# Notebook: nanobody replacements against a pARN4 plasmid protein

The target was a protein, or perhaps one domain of it, from pARN4, a plasmid of the Sulfolobaceae, a family of heat-loving archaea. The binder was a nanobody, a single antibody domain that reaches its target mainly through three loops, CDR1 to CDR3. Residues were numbered sequentially along each chain.

Target sequence: MNMRWLKKREVIIYFLLFKKFRYEKFNIADAFSVLGPYFSKKVTYNSISYMTKIGLITKLSNVEYRLNPFDDFVLSFLAKPYLERRVTLRRRIQ

Starting nanobody sequence: QVQLVESGGGLVQAGGSLRLSCAASGSIISIGQVGWYRQAPGKQRELVAAISAGGYIYYADSVKGRFTLSRDNAKNTVYLQMNSLKPEDTAVYYCNVFTDNDYWGQGTQVTVSS

In silico complex, binder last:
Amino acid sequence: MNMRWLKKREVIIYFLLFKKFRYEKFNIADAFSVLGPYFSKKVTYNSISYMTKIGLITKLSNVEYRLNPFDDFVLSFLAKPYLERRVTLRRRIQ
Amino acid sequence: QVQLVESGGGLVQAGGSLRLSCAASGSIISIGQVGWYRQAPGKQRELVAAISAGGYIYYADSVKGRFTLSRDNAKNTVYLQMNSLKPEDTAVYYCNVFTDNDYWGQGTQVTVSS
């Protein structure tokens, strides 16, 4: 599937949540409390949903979420596909 | 309407292996968080392993190094390879896909005898 990179808003939301929760579990109400001064509940929910789909957040249960490390996400989302392609290209050229 | 069908459960001796499969009737395995939960009698359902659409893989600490999650997007199927099984792995295992909605299978029993 064609999955887009993060919007500026989504990066900001991640790091606001990270500043509060680090890698501890949080529920959607906790996220609303942290993000409410800046974003609607709809924007917050949609952002968390998308970040779960792409792997920046893990949904642990019906009500609980956890941030995944941003560097691990970058490696799995961007770097791994790119680096695997680079290995193939180098093997073909050599 | 999407259906999830689990298979591969059964009875196995401690130290043994099982491979669970979850086949989806629609193309939802590639667009959300897909994985396995388990529930033992008297316990809360817990996430065992999950893979995101972007390929990030989560494992619960209790199964790291023993269980391997994989996905075949072409077949709309996700697999859980369970090695070095222990009696405490005994549970009903449920396939789950989270998109904008949650989709659940009916579950498959895994029983690990000592």
């Amino acid at each position: 599937m064609n999955m887009r990179w993060l919007k500026k808003r989504e990066v900001i939301i991640y790091f606001l949540l990270f500043k509060k929760f680090r890698y501890e579990k949080f529920n959607i109400a906790d996220a609303f409390s942290v993000l409410g001064p800046y974003f609607s509940k709809k924007v917050t929910y949609n952002s968390i949903s998308y970040m779960t789909k792409i792997g920046l957040i893990t949904k642990l249960s019906n009500v609980e979420y956890r941030l995944n490390p941003f560097d691990d996400f970058v490696l799995s989302f961007l770097a791994k596909p790119y680096l695997e392609r680079r290995v193939t290209l180098r093997r073909r050229i050599q | 309407q999407v259906q999830l069908v689990e298979s591969g459960g059964g009875l196995v001796q401690a130290g043994g292996s099982l491979r669970l499969s979850c086949a989806a009737s629609g193309s939802i395995i590639s667009i959300g968080q897909v994985g396995w939960y388990r529930q033992a009698p008297g316990k809360q359902r817990e996430l065992v392993a999950a893979i995101s659409a972007g390929g990030y893989i989560y494992y619960a600490d209790s199964v790291k190094g023993r269980f391997t999650l994989s996905r075949d997007n072409a077949k709309n199927t996700v697999y859980l390879q369970m090695n070095s099984l222990k009696p405490e792995d005994t549970a009903v295992y449920y396939c789950n896909v989270f998109t904008d909605n949650d989709y659940w299978g009916q579950g498959t029993q895994v029983t690990v005898s000592s």

The modelled site combined helix residues (Thr52, Lys53, Ile54, Asp72, Phe73, Ser76, Phe77), strand residues (Ile57, Thr58, Lys59, Arg66) and loop residues, among them Met3, Gly55, Leu60, Asn68 and Pro69. It offered positive charge at Lys53, Lys59 and Arg66, beside greasy and polar patches. In the starting design, the binder's Asp100 and Asp102 formed salt bridges with the target's Lys53 and Lys59, while binder residues Tyr37, Leu47 and Tyr58 all packed against target Leu60.

Every verdict below is a forecast, derived from a score computed on a modelled interface; neither structures nor outcomes were measured.

1. The first mutant carried two CDR2 replacements, S52N and G54D, and was computed to be strongly unfavorable, so the starting design stayed the best design so far. Binder Ser52 had packed on the target's Ile54 and hydrogen-bonded to its backbone through the side chain. Gly54 had only grazed Lys53, Ile54, Ser76 and Phe77. The mutant's own contacts could not be modelled reliably. A charged, larger side chain beside Ile54 and Phe77 may have fitted poorly, but the pair was not separated.

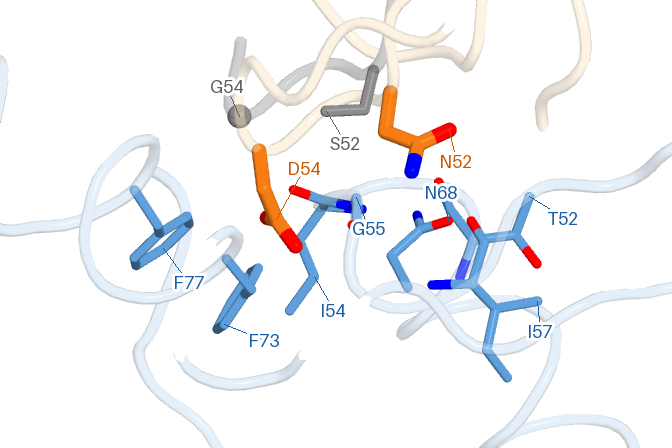
Close-up of S52N and G54D near target residues Thr52, Ile54, Gly55, Phe73 and Phe77, with the old side chains gray, the new ones orange and the target's residues blue. Dashes in these pictures mark polar contacts in a single prediction; the description keeps to bonds found in a majority of the models.

2. The next mutant, with replacements A53R and G55V in CDR2, was predicted to be highly deleterious and was not carried forward. Binder Ala53 had packed on the target's Met3 and shared a backbone-to-backbone hydrogen bond with Lys53; binder Gly55 had made a glancing contact with Ser76. No trustworthy placement emerged for either new side chain. Arginine brought bulk and a positive charge close to the target's positive Lys53, a plausible source of trouble, though valine's share remained unknown.

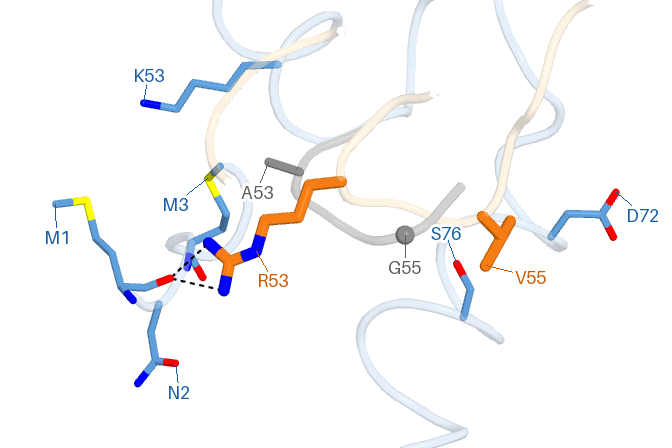
Close-up of A53R and G55V near target residues Met1, Asn2, Met3, Lys53, Asp72 and Ser76.

3. For the mutant with replacements S52P and G54S, the predicted effect was strongly negative, and the starting design remained the reference. Both positions lie in CDR2, where Ser52 hydrogen-bonded to the backbone of target Ile54 and Gly54 lightly touched the helix residues around it. The model did not settle on a dependable interface for the mutant. Proline's side chain cannot form the hydrogen bond that serine's did, which probably contributed; serine at position 54 was not tested separately.

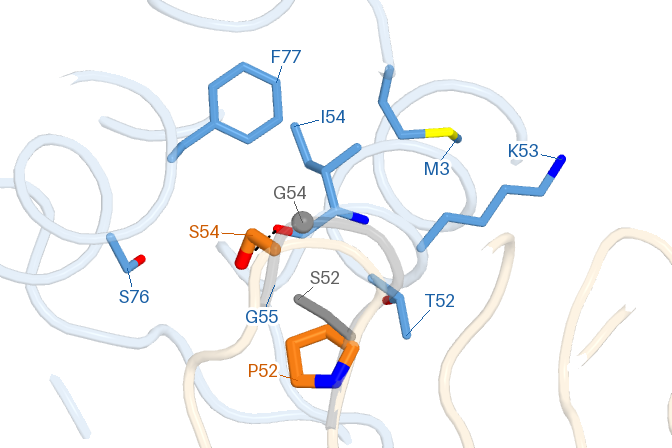
Close-up of S52P and G54S near target residues Met3, Thr52, Lys53, Ile54, Gly55, Ser76 and Phe77.

4. A single replacement, Y58L, gave a mutant that was inferior by the score, a plain loss rather than a large one, and it was set aside. Binder Tyr58, at the end of CDR2, had packed on the target's Thr58, Leu60 and Arg66. The contacts of Leu58 were too uncertain to read. Leucine is greasy enough for Leu60, but it lacks the broad aromatic ring and the hydroxyl of tyrosine, and that loss likely mattered.

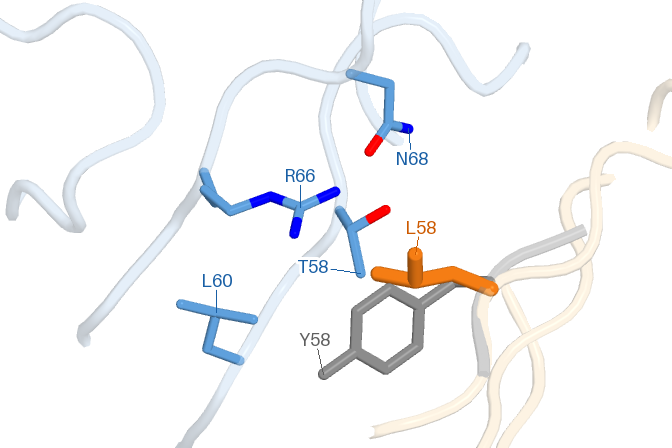
Close-up of Y58L near target residues Thr58, Leu60, Arg66 and Asn68.

5. The mutant with the CDR1 replacement Q33Y was expected to hurt binding badly, leaving the best design so far unchanged. Binder Gln33 had packed on the target's Thr52 and Lys59, and its side chain had hydrogen-bonded to the backbone of Lys59. What Tyr33 would do there could not be modelled with confidence. The likeliest reason is that a bulky ring replaced a slimmer amide that was already both packed and hydrogen-bonded.

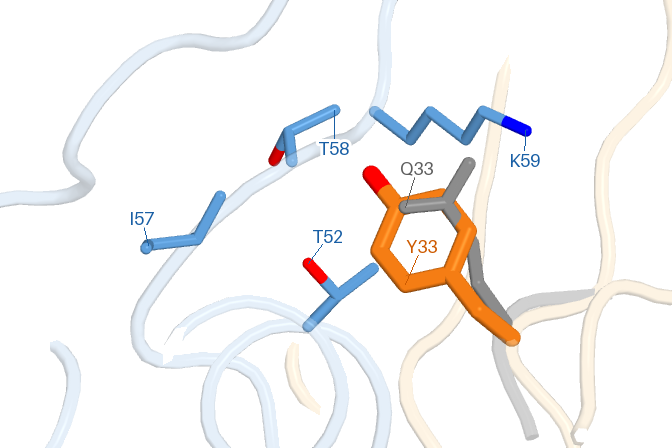
Close-up of Q33Y near target residues Thr52, Ile57, Thr58 and Lys59.

6. Replacements S52N in CDR2 and F98E in CDR3 were made together, and this mutant was computed to be favorable, becoming the best design so far. Asn52's side chain hydrogen-bonded to the backbone of target Thr52 instead of Ile54, and it packed on Gly55. Phe98 had packed on Thr52 and Lys59; Glu98 kept only Lys59 but added a salt bridge to it, while binder Asp102 lost its own. Opposite charges at Glu98 and Lys59 offer a sensible reason for the gain, though the two replacements cannot be credited separately.

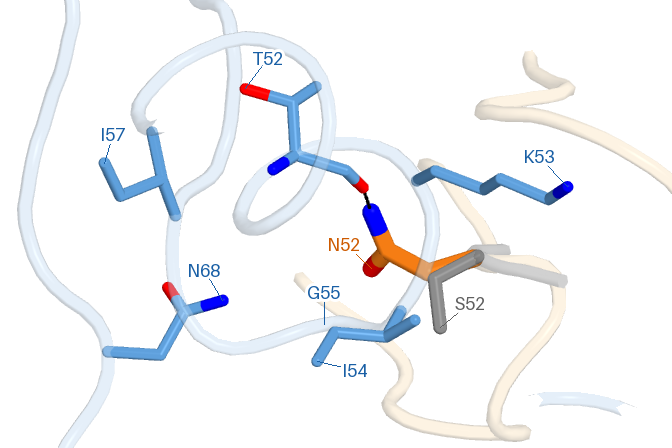
Close-up of S52N near target residues Thr52, Lys53, Ile54, Gly55, Ile57 and Asn68.

7. The mutant combining S30F in CDR1 with Y58W in CDR2 was predicted to be strongly deleterious, and the Asn52, Glu98 design was kept. Ser30 had no lasting contact with the target, whereas Tyr58 packed on the target's Thr58 and Leu60. Neither new side chain could be placed reliably. Tryptophan is aromatic too, but larger than tyrosine and without its hydroxyl, so it may not have suited the same space; phenylalanine at position 30 could equally have played a part.

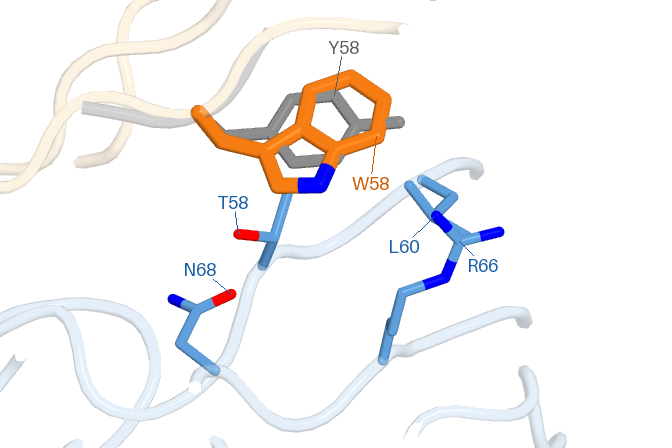
Close-up of Y58W near target residues Thr58, Leu60, Arg66 and Asn68.

8. G54L, made alone in CDR2, was expected to hurt severely, and the mutant was dropped. Here the new contacts were readable: Leu54 packed on the target's Gly55 and Phe73. Binder Ala53 also gained packing on Ile54, and Tyr56 gained a hydrogen bond to Asp72. In exchange, Gln33 lost its packing on Thr52, Tyr37 lost its hydrogen bond to the backbone of Lys59, and Asn52's bond moved from the backbone of Thr52 to that of Gly55. The bulk of leucine probably shifted the binder away from a better arrangement.

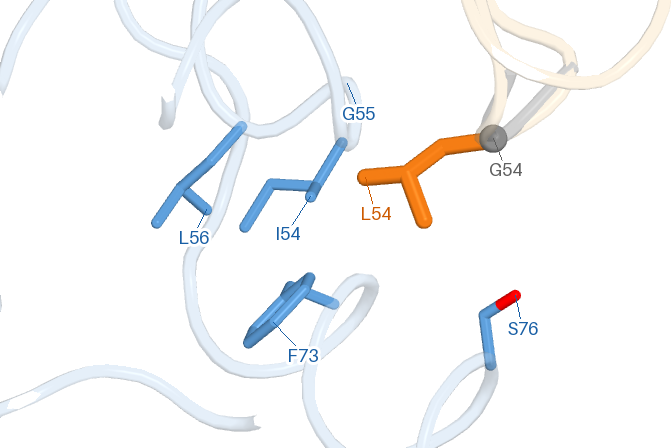
Close-up of G54L near target residues Ile54, Gly55, Leu56, Phe73 and Ser76.

9. With replacements I31R in CDR1 and Y56H in CDR2, the mutant was inferior by the score, and by a wide margin, so nothing was carried forward. Ile31 had only brushed the target's Met1 and Lys53, while Tyr56 had packed on Asn68 and Asp72. The model left the contacts of both replacements unresolved. Arginine near Lys53 would put like charges together, and histidine offers a smaller ring than tyrosine; either could have been harmful, and this mutant did not distinguish them.

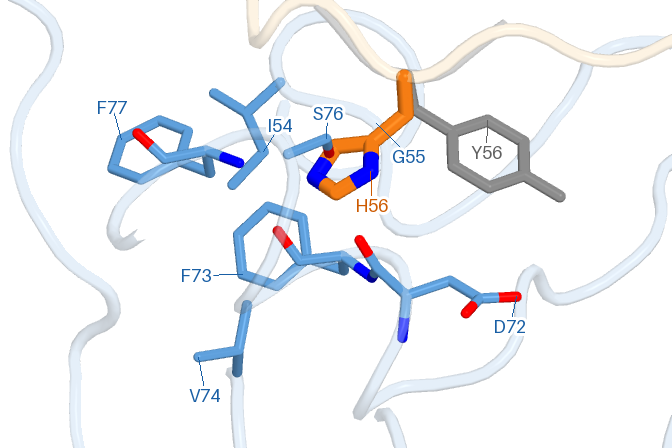
Close-up of Y56H near target residues Ile54, Gly55, Asp72, Phe73, Val74, Ser76 and Phe77.

10. Y58L was made on the design that now carried Asn52 and Glu98, and the predicted effect was strongly negative, a heavier loss than the same replacement had shown on the starting design. Tyr58 was packing on the target's Thr58 and Leu60 before the change, and no firm contacts could be assigned to Leu58 after it. The earlier inference still fitted: a greasy side chain without the aromatic ring seems a poor substitute here. The best design so far did not change.

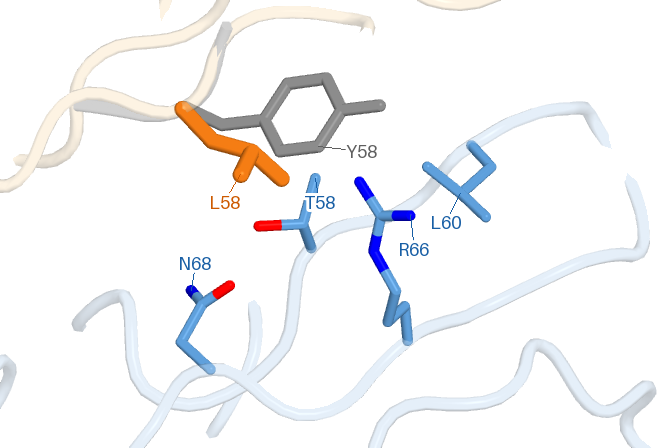
Close-up of Y58L near target residues Thr58, Leu60, Arg66 and Asn68.

11. G54T in CDR2 and D102R in CDR3 together made a mutant computed to be highly unfavorable, and it was discarded. Gly54 had skimmed the target's Met3, Lys53, Ile54, Ser76 and Phe77; Asp102, no longer in a salt bridge, had just reached Asn62. Contacts after the change were not predicted with any certainty. Arginine reversed the charge at position 102 on a site already rich in positive residues, which may have hurt, but threonine's added bulk at position 54 is an equally open explanation.

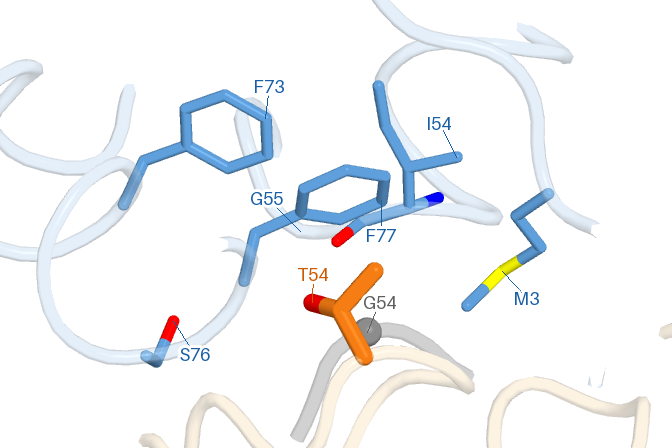
Close-up of G54T near target residues Met3, Ile54, Gly55, Phe73, Ser76 and Phe77.

12. Two CDR1 replacements, I31S and V34T, produced a mutant predicted to be beneficial, and it became the best design so far. Ile31 had lightly touched the target's Met1 and Lys53; Ser31 kept only a slight contact with Lys53. Position 34 had no steady contact with the target either before or after. Both replacements exchanged a greasy side chain for a polar one, but the contacts do not explain the gain, nor do they show which replacement was responsible.

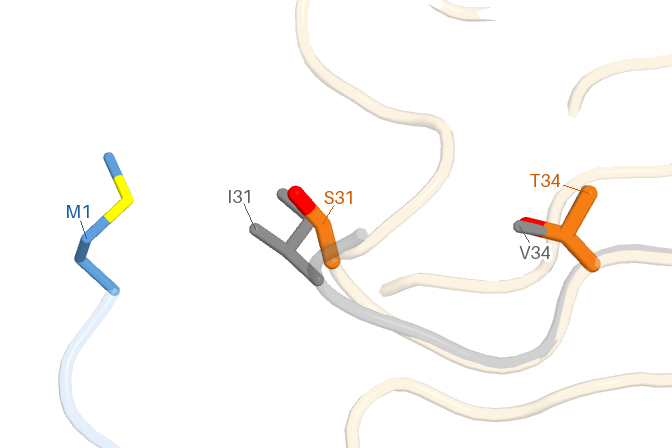
Close-up of I31S and V34T near target residue Met1.

13. Y56H, this time without a partner, gave a mutant predicted to be strongly deleterious, and the best design so far stood. Binder Tyr56 had packed on the target's Gly55, Asn68, Pro69 and Asp72, a broad set of neighbors for one CDR2 side chain. His56 had no dependable modelled contacts. Its smaller ring probably covered less of that surface. This result showed that Y56H was harmful by itself on this design, while leaving the effect of I31R undecided.

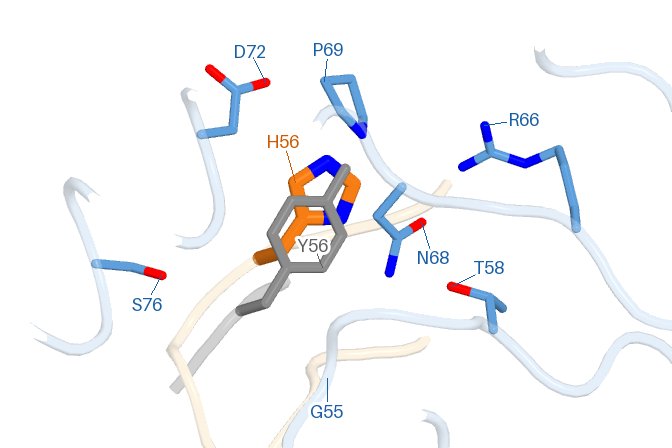
Close-up of Y56H near target residues Gly55, Thr58, Arg66, Asn68, Pro69, Asp72 and Ser76.

14. The mutant with N52Q and Y58L, both in CDR2, was expected to be much worse, and it was not kept. Asn52 had packed on the target's Gly55, and Tyr58 on Thr58, Leu60 and Arg66. The new interface could not be modelled convincingly. Losing the aromatic ring at position 58 is the likelier cause, since Y58L alone had already been unfavorable on two designs. Glutamine, one carbon longer than asparagine, therefore received no clear verdict.

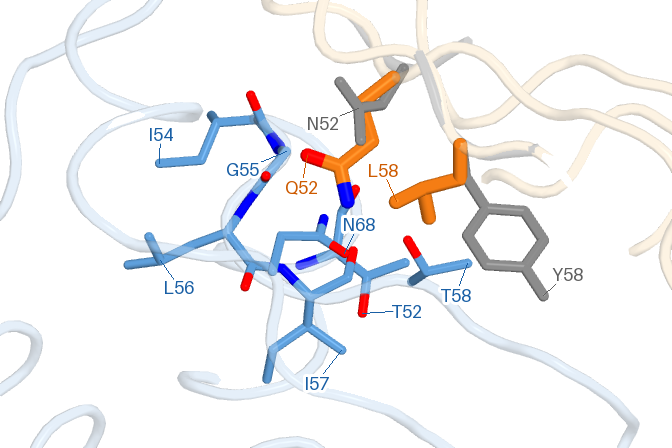
Close-up of N52Q and Y58L near target residues Thr52, Ile54, Gly55, Leu56, Ile57, Thr58 and Asn68.

15. Replacements A53G and Y58T were computed to be strongly unfavorable in combination, and the previous best was retained. Ala53 had packed on the target's Met3 and Lys53 while sharing a backbone-to-backbone hydrogen bond with Lys53; Tyr58 had covered Thr58, Leu60 and Arg66. Modelling gave no secure picture of what replaced these contacts. Threonine keeps a hydroxyl but has no ring, so lost packing is a reasonable inference, with the cost of removing alanine's methyl group left unmeasured.

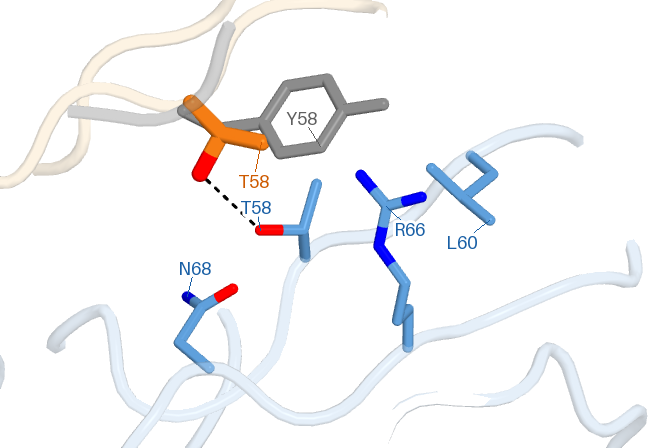
Close-up of Y58T near target residues Thr58, Leu60, Arg66 and Asn68.

16. N52H, a single CDR2 replacement, was superior by the score, and this mutant became the best design so far. Asn52 had packed on the target's Gly55. His52 kept that contact, packed on Thr58 as well, and formed hydrogen bonds to Thr58 and, through its side chain, to the backbone of Thr52. Tyr56 gained a backbone hydrogen bond to Ser76 but lost its packing on Gly55, and Gly54 lost a backbone-to-backbone bond with Ile54. Histidine's ring, able both to pack and to hydrogen-bond, plausibly outweighed those losses.

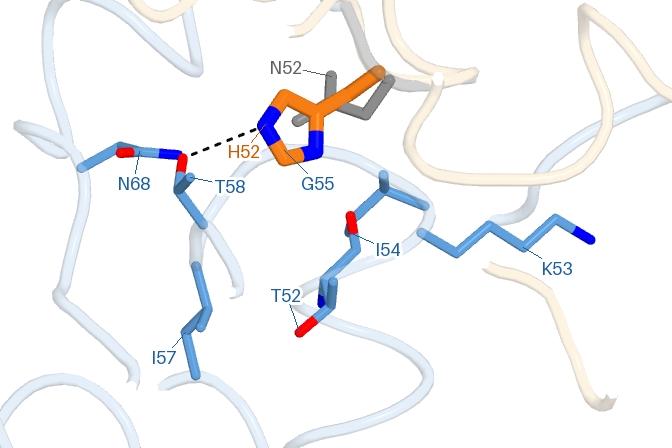
Close-up of N52H near target residues Thr52, Lys53, Ile54, Gly55, Ile57, Thr58 and Asn68.

The overall best was this last mutant, which differed from the starting design by I31S, V34T, S52H and F98E. It was computed to be far superior to the start, with a confidently modelled interface.

Final nanobody sequence: QVQLVESGGGLVQAGGSLRLSCAASGSIISSGQTGWYRQAPGKQRELVAAIHAGGYIYYADSVKGRFTLSRDNAKNTVYLQMNSLKPEDTAVYYCNVETDNDYWGQGTQVTVSS

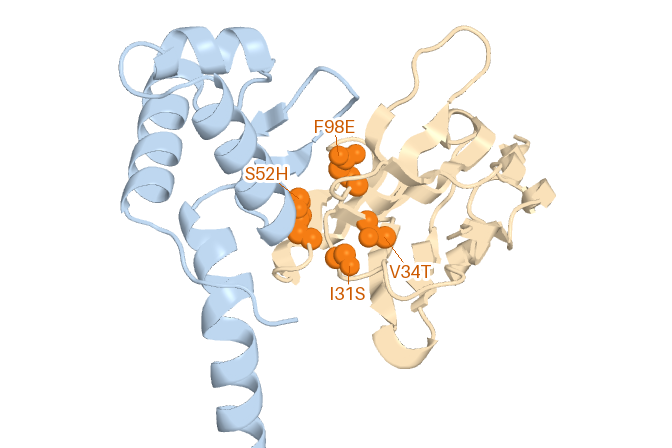
The whole final complex, with the target pale blue, the binder pale orange and the side chains that differ from the start shown as orange spheres.

What this target wants from a binder, as far as the predictions go, is a closely fitted CDR2 with polar and charged support around it. At binder position 58 they favored tyrosine, packed on target Thr58, Leu60 and Arg66: leucine failed alone, while tryptophan and threonine failed only in company. Position 56 also favored tyrosine, beside Asn68 and Asp72, over the smaller histidine.

Position 52 favored a side chain that packs and hydrogen-bonds, with histidine the best found; proline and glutamine appeared only in unfavorable pairs. Glycine was favored at position 54, where leucine was harmful alone and aspartate, serine and threonine were part of losing pairs. Alanine at position 53 is best kept small and uncharged near Lys53, although neither arginine nor glycine was tested there alone.

In CDR1, the predictions favored glutamine at position 33, which binds the backbone of Lys59, over tyrosine. In CDR3, a negative side chain at position 98 suits Lys59, with the reservation that F98E arrived alongside S52N. Tyr37 and Leu47, which meet Leu60, were never varied and are sensibly left alone. The gain from Ser31 and Thr34 is worth keeping as a pair, without a contact-based reason. Above all, the predictions advise against adding bulk where CDR2 runs close to the target, trimming its tyrosines, or placing positive charge near the target's lysines.